# A nanobody against a Halogranum DUF7344 protein

The surface we are looking at is mostly helical, with hydrophobic side chains alongside several acidic residues and a lysine. It belongs to a DUF7344 domain-containing protein from Halogranum, and a nanobody is modelled over it.

Here is the target: MNSAFQTGHGDDASDLTRDDISADALDTMFDVLSADRRRHTLQYLVETDATVPLSKLAAAVATAEAGESSASTDAQQQVAIDLHHRHLPKLADEGLISYDVDANLTTVTETGRKFDTVRTSLLENML

And here is the starting nanobody: QVQLQESGGGLVQPGGSLRLSCAASGTTLSGGAHGWYRQAPGKERELVASIFFLGFTDYAESVEGRFTISRDNVKNTLYLQMNSLKPEDTAMYYCRDNRSDSWGQGTQVTVSS

Structure prediction before any mutation:
Amino acid sequence: MNSAFQTGHGDDASDLTRDDISADALDTMFDVLSADRRRHTLQYLVETDATVPLSKLAAAVATAEAGESSASTDAQQQVAIDLHHRHLPKLADEGLISYDVDANLTTVTETGRKFDTVRTSLLENML
Amino acid sequence: QVQLQESGGGLVQPGGSLRLSCAASGTTLSGGAHGWYRQAPGKERELVASIFFLGFTDYAESVEGRFTISRDNVKNTLYLQMNSLKPEDTAMYYCRDNRSDSWGQGTQVTVSS
């Protein structure tokens, strides 16, 4: 009776650093995942697998937030401002993306890809 | 205030090994992202290895299989184990705390016969 199933919540198999996952690490994980905009950002960058300008990222995220409707220019601009000032710096600080502030270019890191697998696994286990 | 202090650099022959340490204060290494960077004379500073808050690691292709990043949360210390050193690994090595964008003063690694 082995645990390839729920203990797979990032525990045994990948056991990450193997140690116990610290309270700080759990807090960071939940903080990153707590914002819809950050989740959409990670998903888009992983799926695109390329360096993405801020304007293109903001358009994609705004569209995703609006569902299937295209997002207005104003919505795209507001998303771009919020990404630039809050979400992209936060994702970069946690090592999930690389953000060139001067060029406004964003790329997901390999660590960000691995982390996005955690998000996807959570959704799959809830379905 | 965040302070990082690297140590463990030195002169070593090709094929040798070194372990770099980065003692951190003013921040905890658990729960955050950290990395080792290096800068050779006349070159840009480059990422060598990083460790993520859930313990995933990432390495520059030039060091994969030879270097290992790790951390000791009790000692609040980041490590870089460097094996099979080559002359092109000669550089000043820095540790970084991503959240505070803080860097250490660096430790020199020289690989020469």
């Amino acid at each position: 009776m082995n645990s390839a199933f729920q203990t797979g919540h990032g525990d045994d198999a990948s056991d990450l650093t193997r140690d116990d996952i610290s309270a700080d690490a759990l807090d960071t994980m939940f903080d990153v995942l707590s914002a819809d905009r950050r989740r959409h950002t990670l998903q888009y960058l992983v799926e695109t697998d390329a360096t993405v300008p801020l304007s293109k990222l903001a358009a994609a995220v705004a569209t995703a937030e609006a569902g299937e409707s295209s997002a207005s220019t104003d919505a795209q601009q507001q998303v771009a401002i919020d990404l630039h000032h809050r979400h992209l710096p936060k994702l970069a600080d946690e090592g999930l993306i690389s953000y060139d502030v001067d060029a406004n270019l964003t790329t997901v890191t390999e660590t960000g890809r691995k982390f996005d697998t955690v998000r996807t696994s959570l959704l799959e286990n809830m379905l | 205030q965040v302070q990082l202090q690297e140590s463990g650099g030195g002169l070593v022959q090709p094929g040798g090994s070194l372990r770099l340490s980065c003692a951190a204060s003013g921040t905890t290494l658990s729960g955050g992202a950290h990395g080792w960077y290096r800068q050779a004379p006349g070159k840009e500073r480059e990422l060598v290895a990083s460790i993520f808050f859930l313990g995933f690691t990432d390495y520059a292709e030039s060091v994969e299989g030879r270097f290992t990043i790790s951390r000791d949360n009790v000692k609040n210390t980041l490590y870089l184990q460097m094996n099979s050193l080559k002359p092109e690994d000669t550089a000043m090595y820095y540790c970084r705390d991503n959240r505070s964008d803080s860097w250490g003063q660096g430790t020199q690694v020289t690989v020469s016969s």

Every structure is computed, and every verdict on binding is a prediction drawn from a modelled interface, not a measurement. Numbering is sequential along each chain, with no antibody scheme.

At the start, the nanobody's CDR2 lays F52, F53, L54 and F56 on a target patch that includes M29, L96 and F115. From CDR3, R99 reaches target T28 and E94. Each candidate mutates the nanobody and is compared with the working design, our best so far.

## The CDR2 contact patch

We begin with G31S and F52I, and the candidate ranks far better. Position 31 trades a backbone hydrogen bond to target T28 for packing against D24. Where F52 touched target L96, T111 and F115, isoleucine meets G95 and T111. The pose shifts, bringing binder F56 onto target F115 and binder R99 onto target D93. Perhaps the smaller side chain lets the loop settle, though we cannot divide the credit. Both mutations enter the working design.

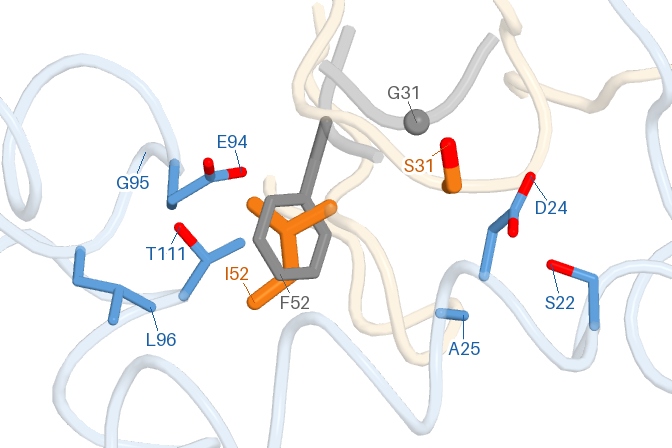
F52I and G31S, with old side chains gray, new ones orange, and target residues including D24, G95 and T111 blue. Only one of the repeated predictions is pictured each time, with dashes for its possible hydrogen bonds; the description keeps to bonds found in a majority of the models.

Next come S30M and F56N, which are predicted to weaken binding greatly. Binder S30 only grazes the target, whereas F56 rests on target K114, F115 and V118. Polar asparagine plausibly suits that patch poorly, but the candidate has no reliable pose in which to check.

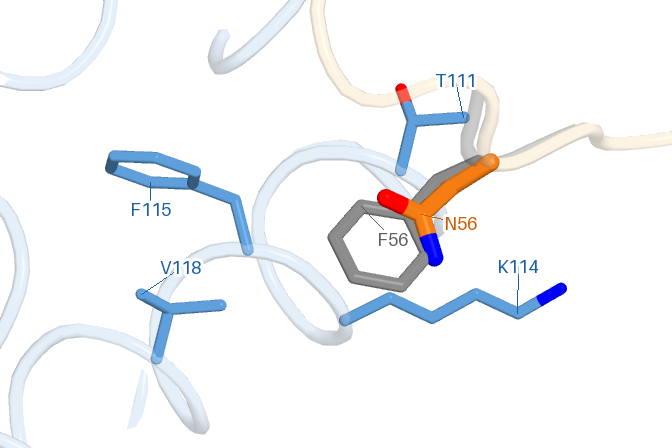
F56N, overlaid on the earlier pose, beside target K114, F115 and V118.

Pair F56L with D101N, and the change is predicted to be tolerated, ranking about the same. In a shifted pose, leucine keeps target K114 and F115 but loses V118. Binder position 101 makes no steady contact either way. So an aromatic ring seems dispensable at 56, although neither mutation is carried forward.

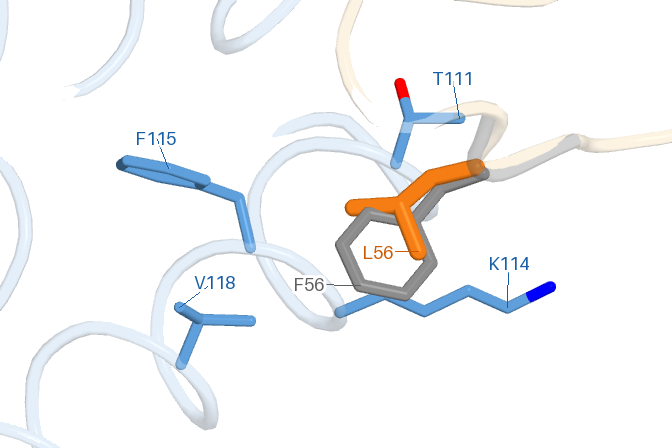
F56L with target T111, K114, F115 and V118.

With I51K and F56M, predicted affinity is far lower. No dependable placement emerges. Methionine keeps position 56 hydrophobic but is more flexible. Binder I51 has no steady target contact, so lysine there might instead disturb the nanobody's own packing.

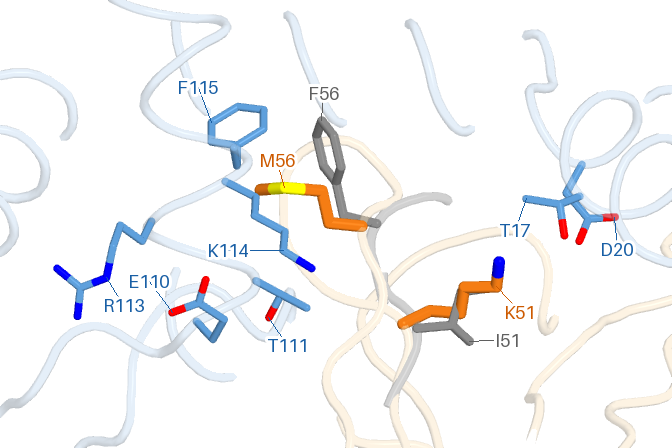
I51K and F56M on the earlier pose, with target residues including T111, K114 and F115.

## Around the target's D93 and E94

Now take A33Q and I52N, a candidate that ranks far worse. In the working design, A33 sits against target E94, and I52 against target G95 and T111. The new contacts are uncertain, but glutamine may crowd one site, or asparagine may bury an unpartnered amide at the other.

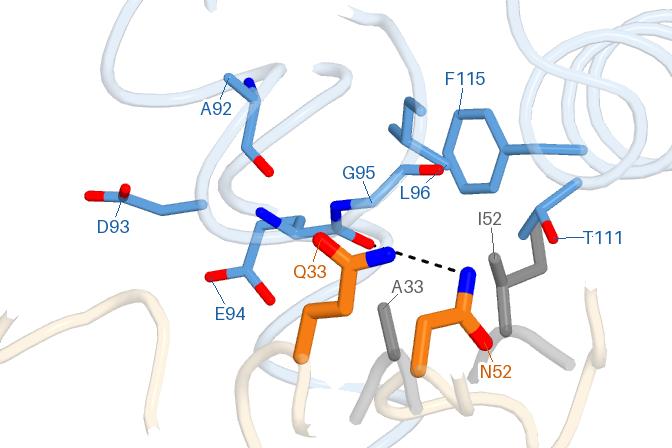
A33Q and I52N near target E94, G95 and T111.

For F53L with R99Q, the predicted effect is strongly negative. Binder F53 spans target A25, T28, M29, E94, L96 and F115. Binder R99 hydrogen-bonds to target T28, leans on D93 and forms a salt bridge with E94. Leucine offers less surface and glutamine no charge, and either loss could explain why the model cannot place this candidate.

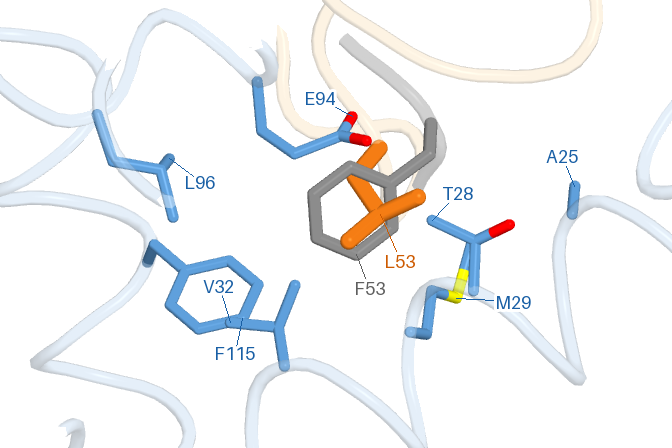
F53L among target T28, M29, L96 and F115.

T57Y and R99K together are predicted to be severely damaging. Again there is no trustworthy pose. Lysine keeps the charge but lacks arginine's reach and broad hydrogen-bonding group. Binder T57 has a backbone hydrogen bond with target K114, which a bulky tyrosine could disturb indirectly.

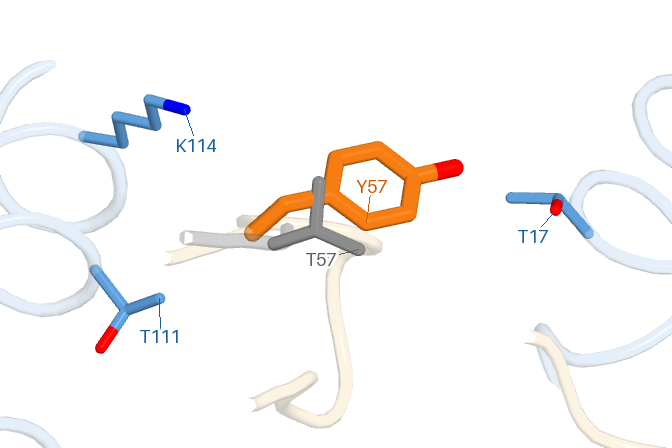
T57Y, set onto the earlier pose, with target T17, T111 and K114.

## The rim of the interface

The candidate carrying G32H and D58N ranks far worse. Position 32 still brushes target E94, and position 58 still lies against target E110. Elsewhere, binder R99 loses its hydrogen bond to target T28. These modest changes do not readily explain so large a drop.

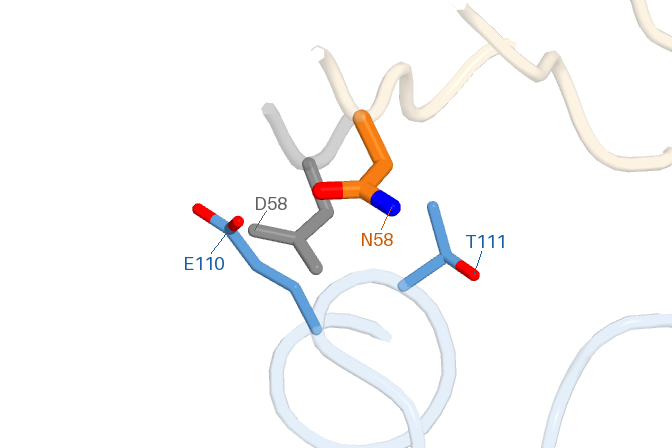
D58N beside target E110 and T111.

With S30H and N98K, predicted affinity is lower. Histidine gains packing against target S22 and D24, plus a hydrogen bond to D24. But where N98 rested on target D93, lysine only skims A92, D93 and G95. Notice that neither a new hydrogen bond nor a positive charge near an acid guarantees a predicted gain.

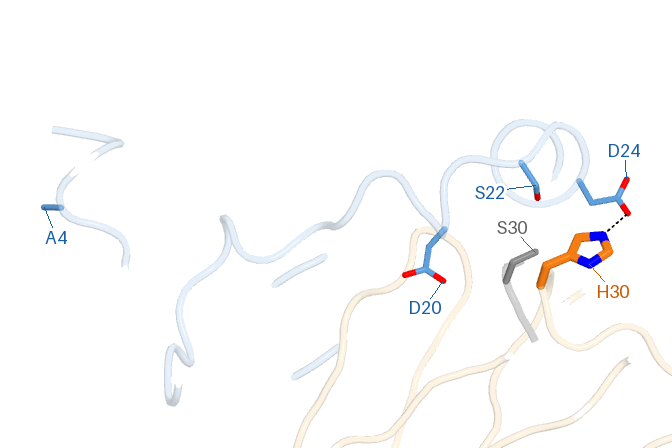
S30H with target D20, S22 and D24.

T57N and N98L are predicted to weaken binding sharply. We get no credible pose to inspect. Leucine would put a nonpolar group beside target D93, while losing threonine's branching might alter the backbone that bonds to target K114.

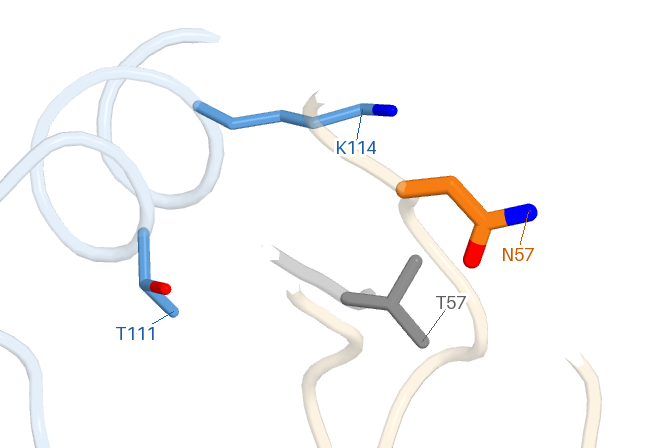
T57N beside target T111 and K114.

## Where CDR3 meets the target

Consider I51L with R99I, whose predicted effect is strongly negative. Position 51 still makes no steady contact. Isoleucine at 99 keeps target D93 but loses the salt bridge to E94 and the hydrogen bond to T28. As the pose shifts, binder G32 gains a backbone hydrogen bond to target E94, and binder S31 leaves target D24. Losing arginine's polar contacts is a likely cause, though it is not isolated.

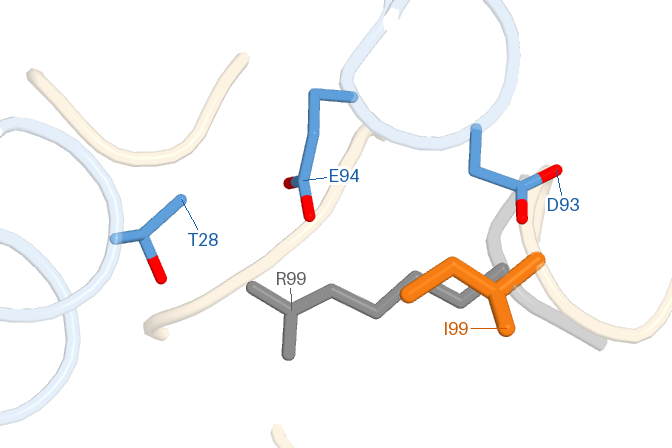
R99I with target T28, D93 and E94.

## CDR1 and the hydrophobic face of CDR2

G26E and L54H give a candidate that ranks far worse. Binder G26 has no steady partner, while L54 lies on target M29 and F115. The more polar histidine may suit those greasy neighbours badly, but its placement is unresolved.

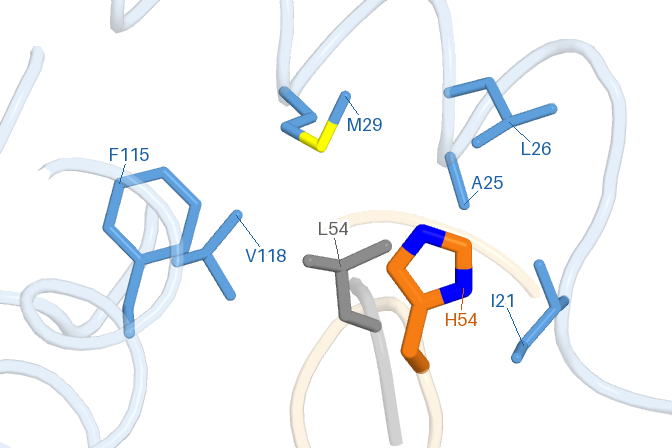
L54H, superimposed on the earlier pose, near target A25, M29 and F115.

Predicted affinity with T27D and G32N is far lower. Binder T27 has no lasting contact and G32 hardly reaches target E94, so the old contacts explain little, and no new ones can be trusted. The loop may need glycine's small size or backbone freedom.

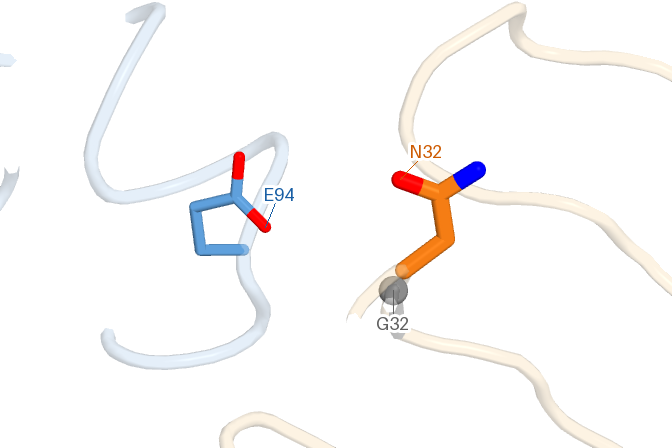
G32N on the earlier pose, beside target E94.

Combining F53Y with F56L is predicted to be highly damaging. The model finds no convincing arrangement. Since F56L was tolerated alongside D101N, suspicion falls on tyrosine, whose hydroxyl may be hard to accommodate among target M29, L96 and F115.

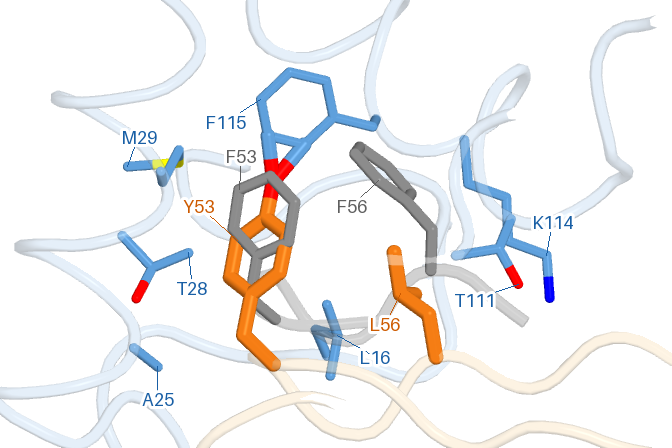
F53Y and F56L with target T28, M29, K114 and F115.

T27V with F53L ranks far worse. This candidate also lacks a reliable pose. F53L has now fared badly with different partners, here one with no steady target contact, which suggests that leucine cannot fill the space the ring occupies.

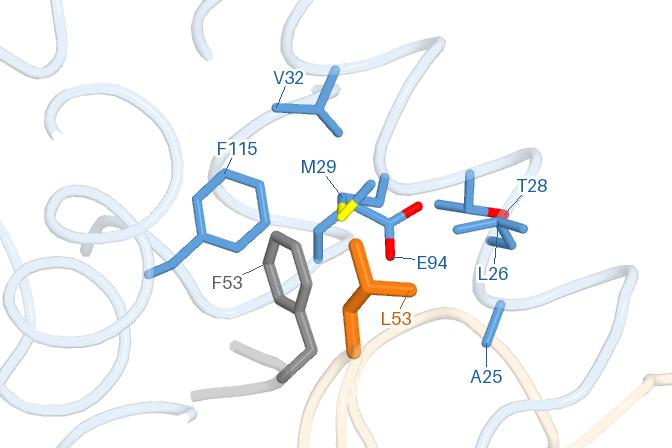
F53L among target A25, M29, V32 and F115.

T27I with F56I is predicted to strengthen binding. Position 27 remains without a steady contact. Isoleucine at 56 keeps target K114 and F115 and exchanges V118 for T111, while binder D58 gains a salt bridge with target K114. The compact, branched side chain may make room for that pairing, though T27I could contribute indirectly. Both mutations join the working design.

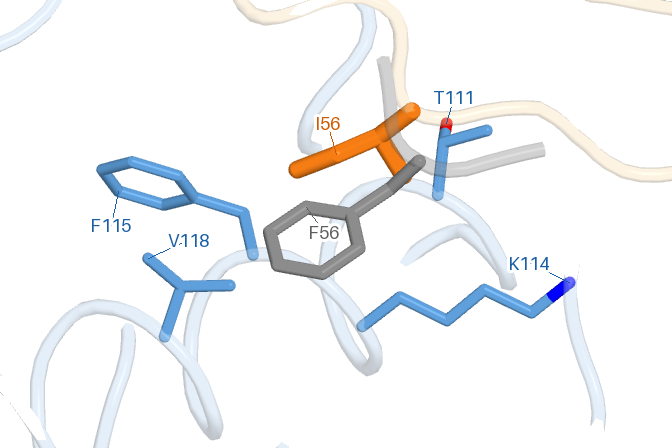
F56I with target T111, K114, F115 and V118.

For A33Y and L54W, the predicted effect is heavily negative. Binder A33 already touches target E94, and L54 fits against target A25, M29 and F115. Large rings could overfill either site, although we have no dependable structure to show it.

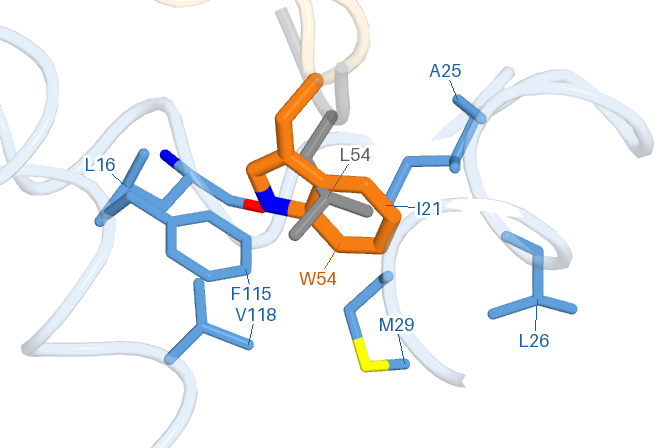
L54W near target A25, L26, M29 and F115.

F53H and D58W are predicted to weaken binding greatly. The pose is again uncertain. Histidine would bring polarity among target M29, V32, L96 and F115, and tryptophan cannot keep binder D58's salt bridge with target K114. Either could be responsible.

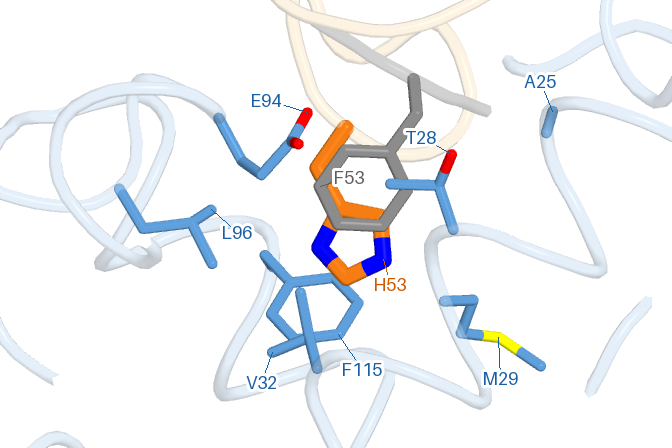
F53H, laid onto the earlier pose, among target M29, V32, L96 and F115.

## The interface as a whole

The best design overall carries T27I, G31S, F52I and F56I. It ranks far better than the start, and its interface is predicted with moderate confidence.

Its sequence is: QVQLQESGGGLVQPGGSLRLSCAASGITLSSGAHGWYRQAPGKERELVASIIFLGITDYAESVEGRFTISRDNVKNTLYLQMNSLKPEDTAMYYCRDNRSDSWGQGTQVTVSS

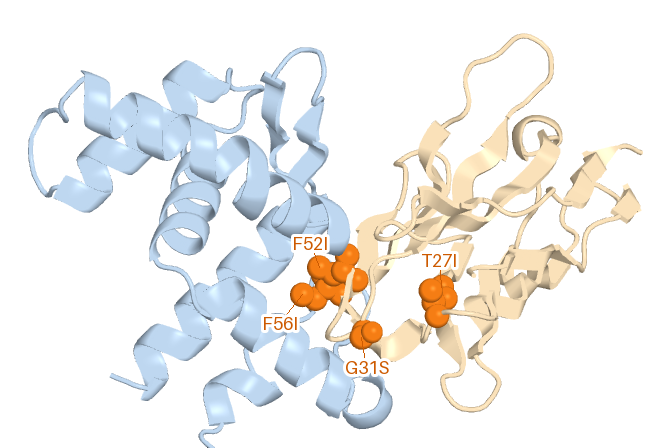
The final complex, with the target pale blue, the binder pale orange, and the side chains changed by T27I, G31S, F52I and F56I as orange spheres.

So what does this target want? The predictions favor a hydrophobic CDR2 gathered around target F115, with phenylalanine at binder position 53, leucine at 54, and compact aliphatic side chains at 52 and 56, where the best design has isoleucine. Beside these, binder T57 and D58 hold target K114 through a backbone hydrogen bond and a salt bridge.

On the acidic side, they favor binder N98 against target D93 and binder R99 paired with target E94. That salt bridge persists in the final model, whereas the hydrogen bond to target T28 does not. Small residues are favored at binder positions 31 to 33.

The predictions argue against polar substitutions in the hydrophobic part of CDR2, added bulk at binder positions 32, 33 or 54, and replacing F53 or R99. Because the mutations come in pairs, each of these preferences remains an inference.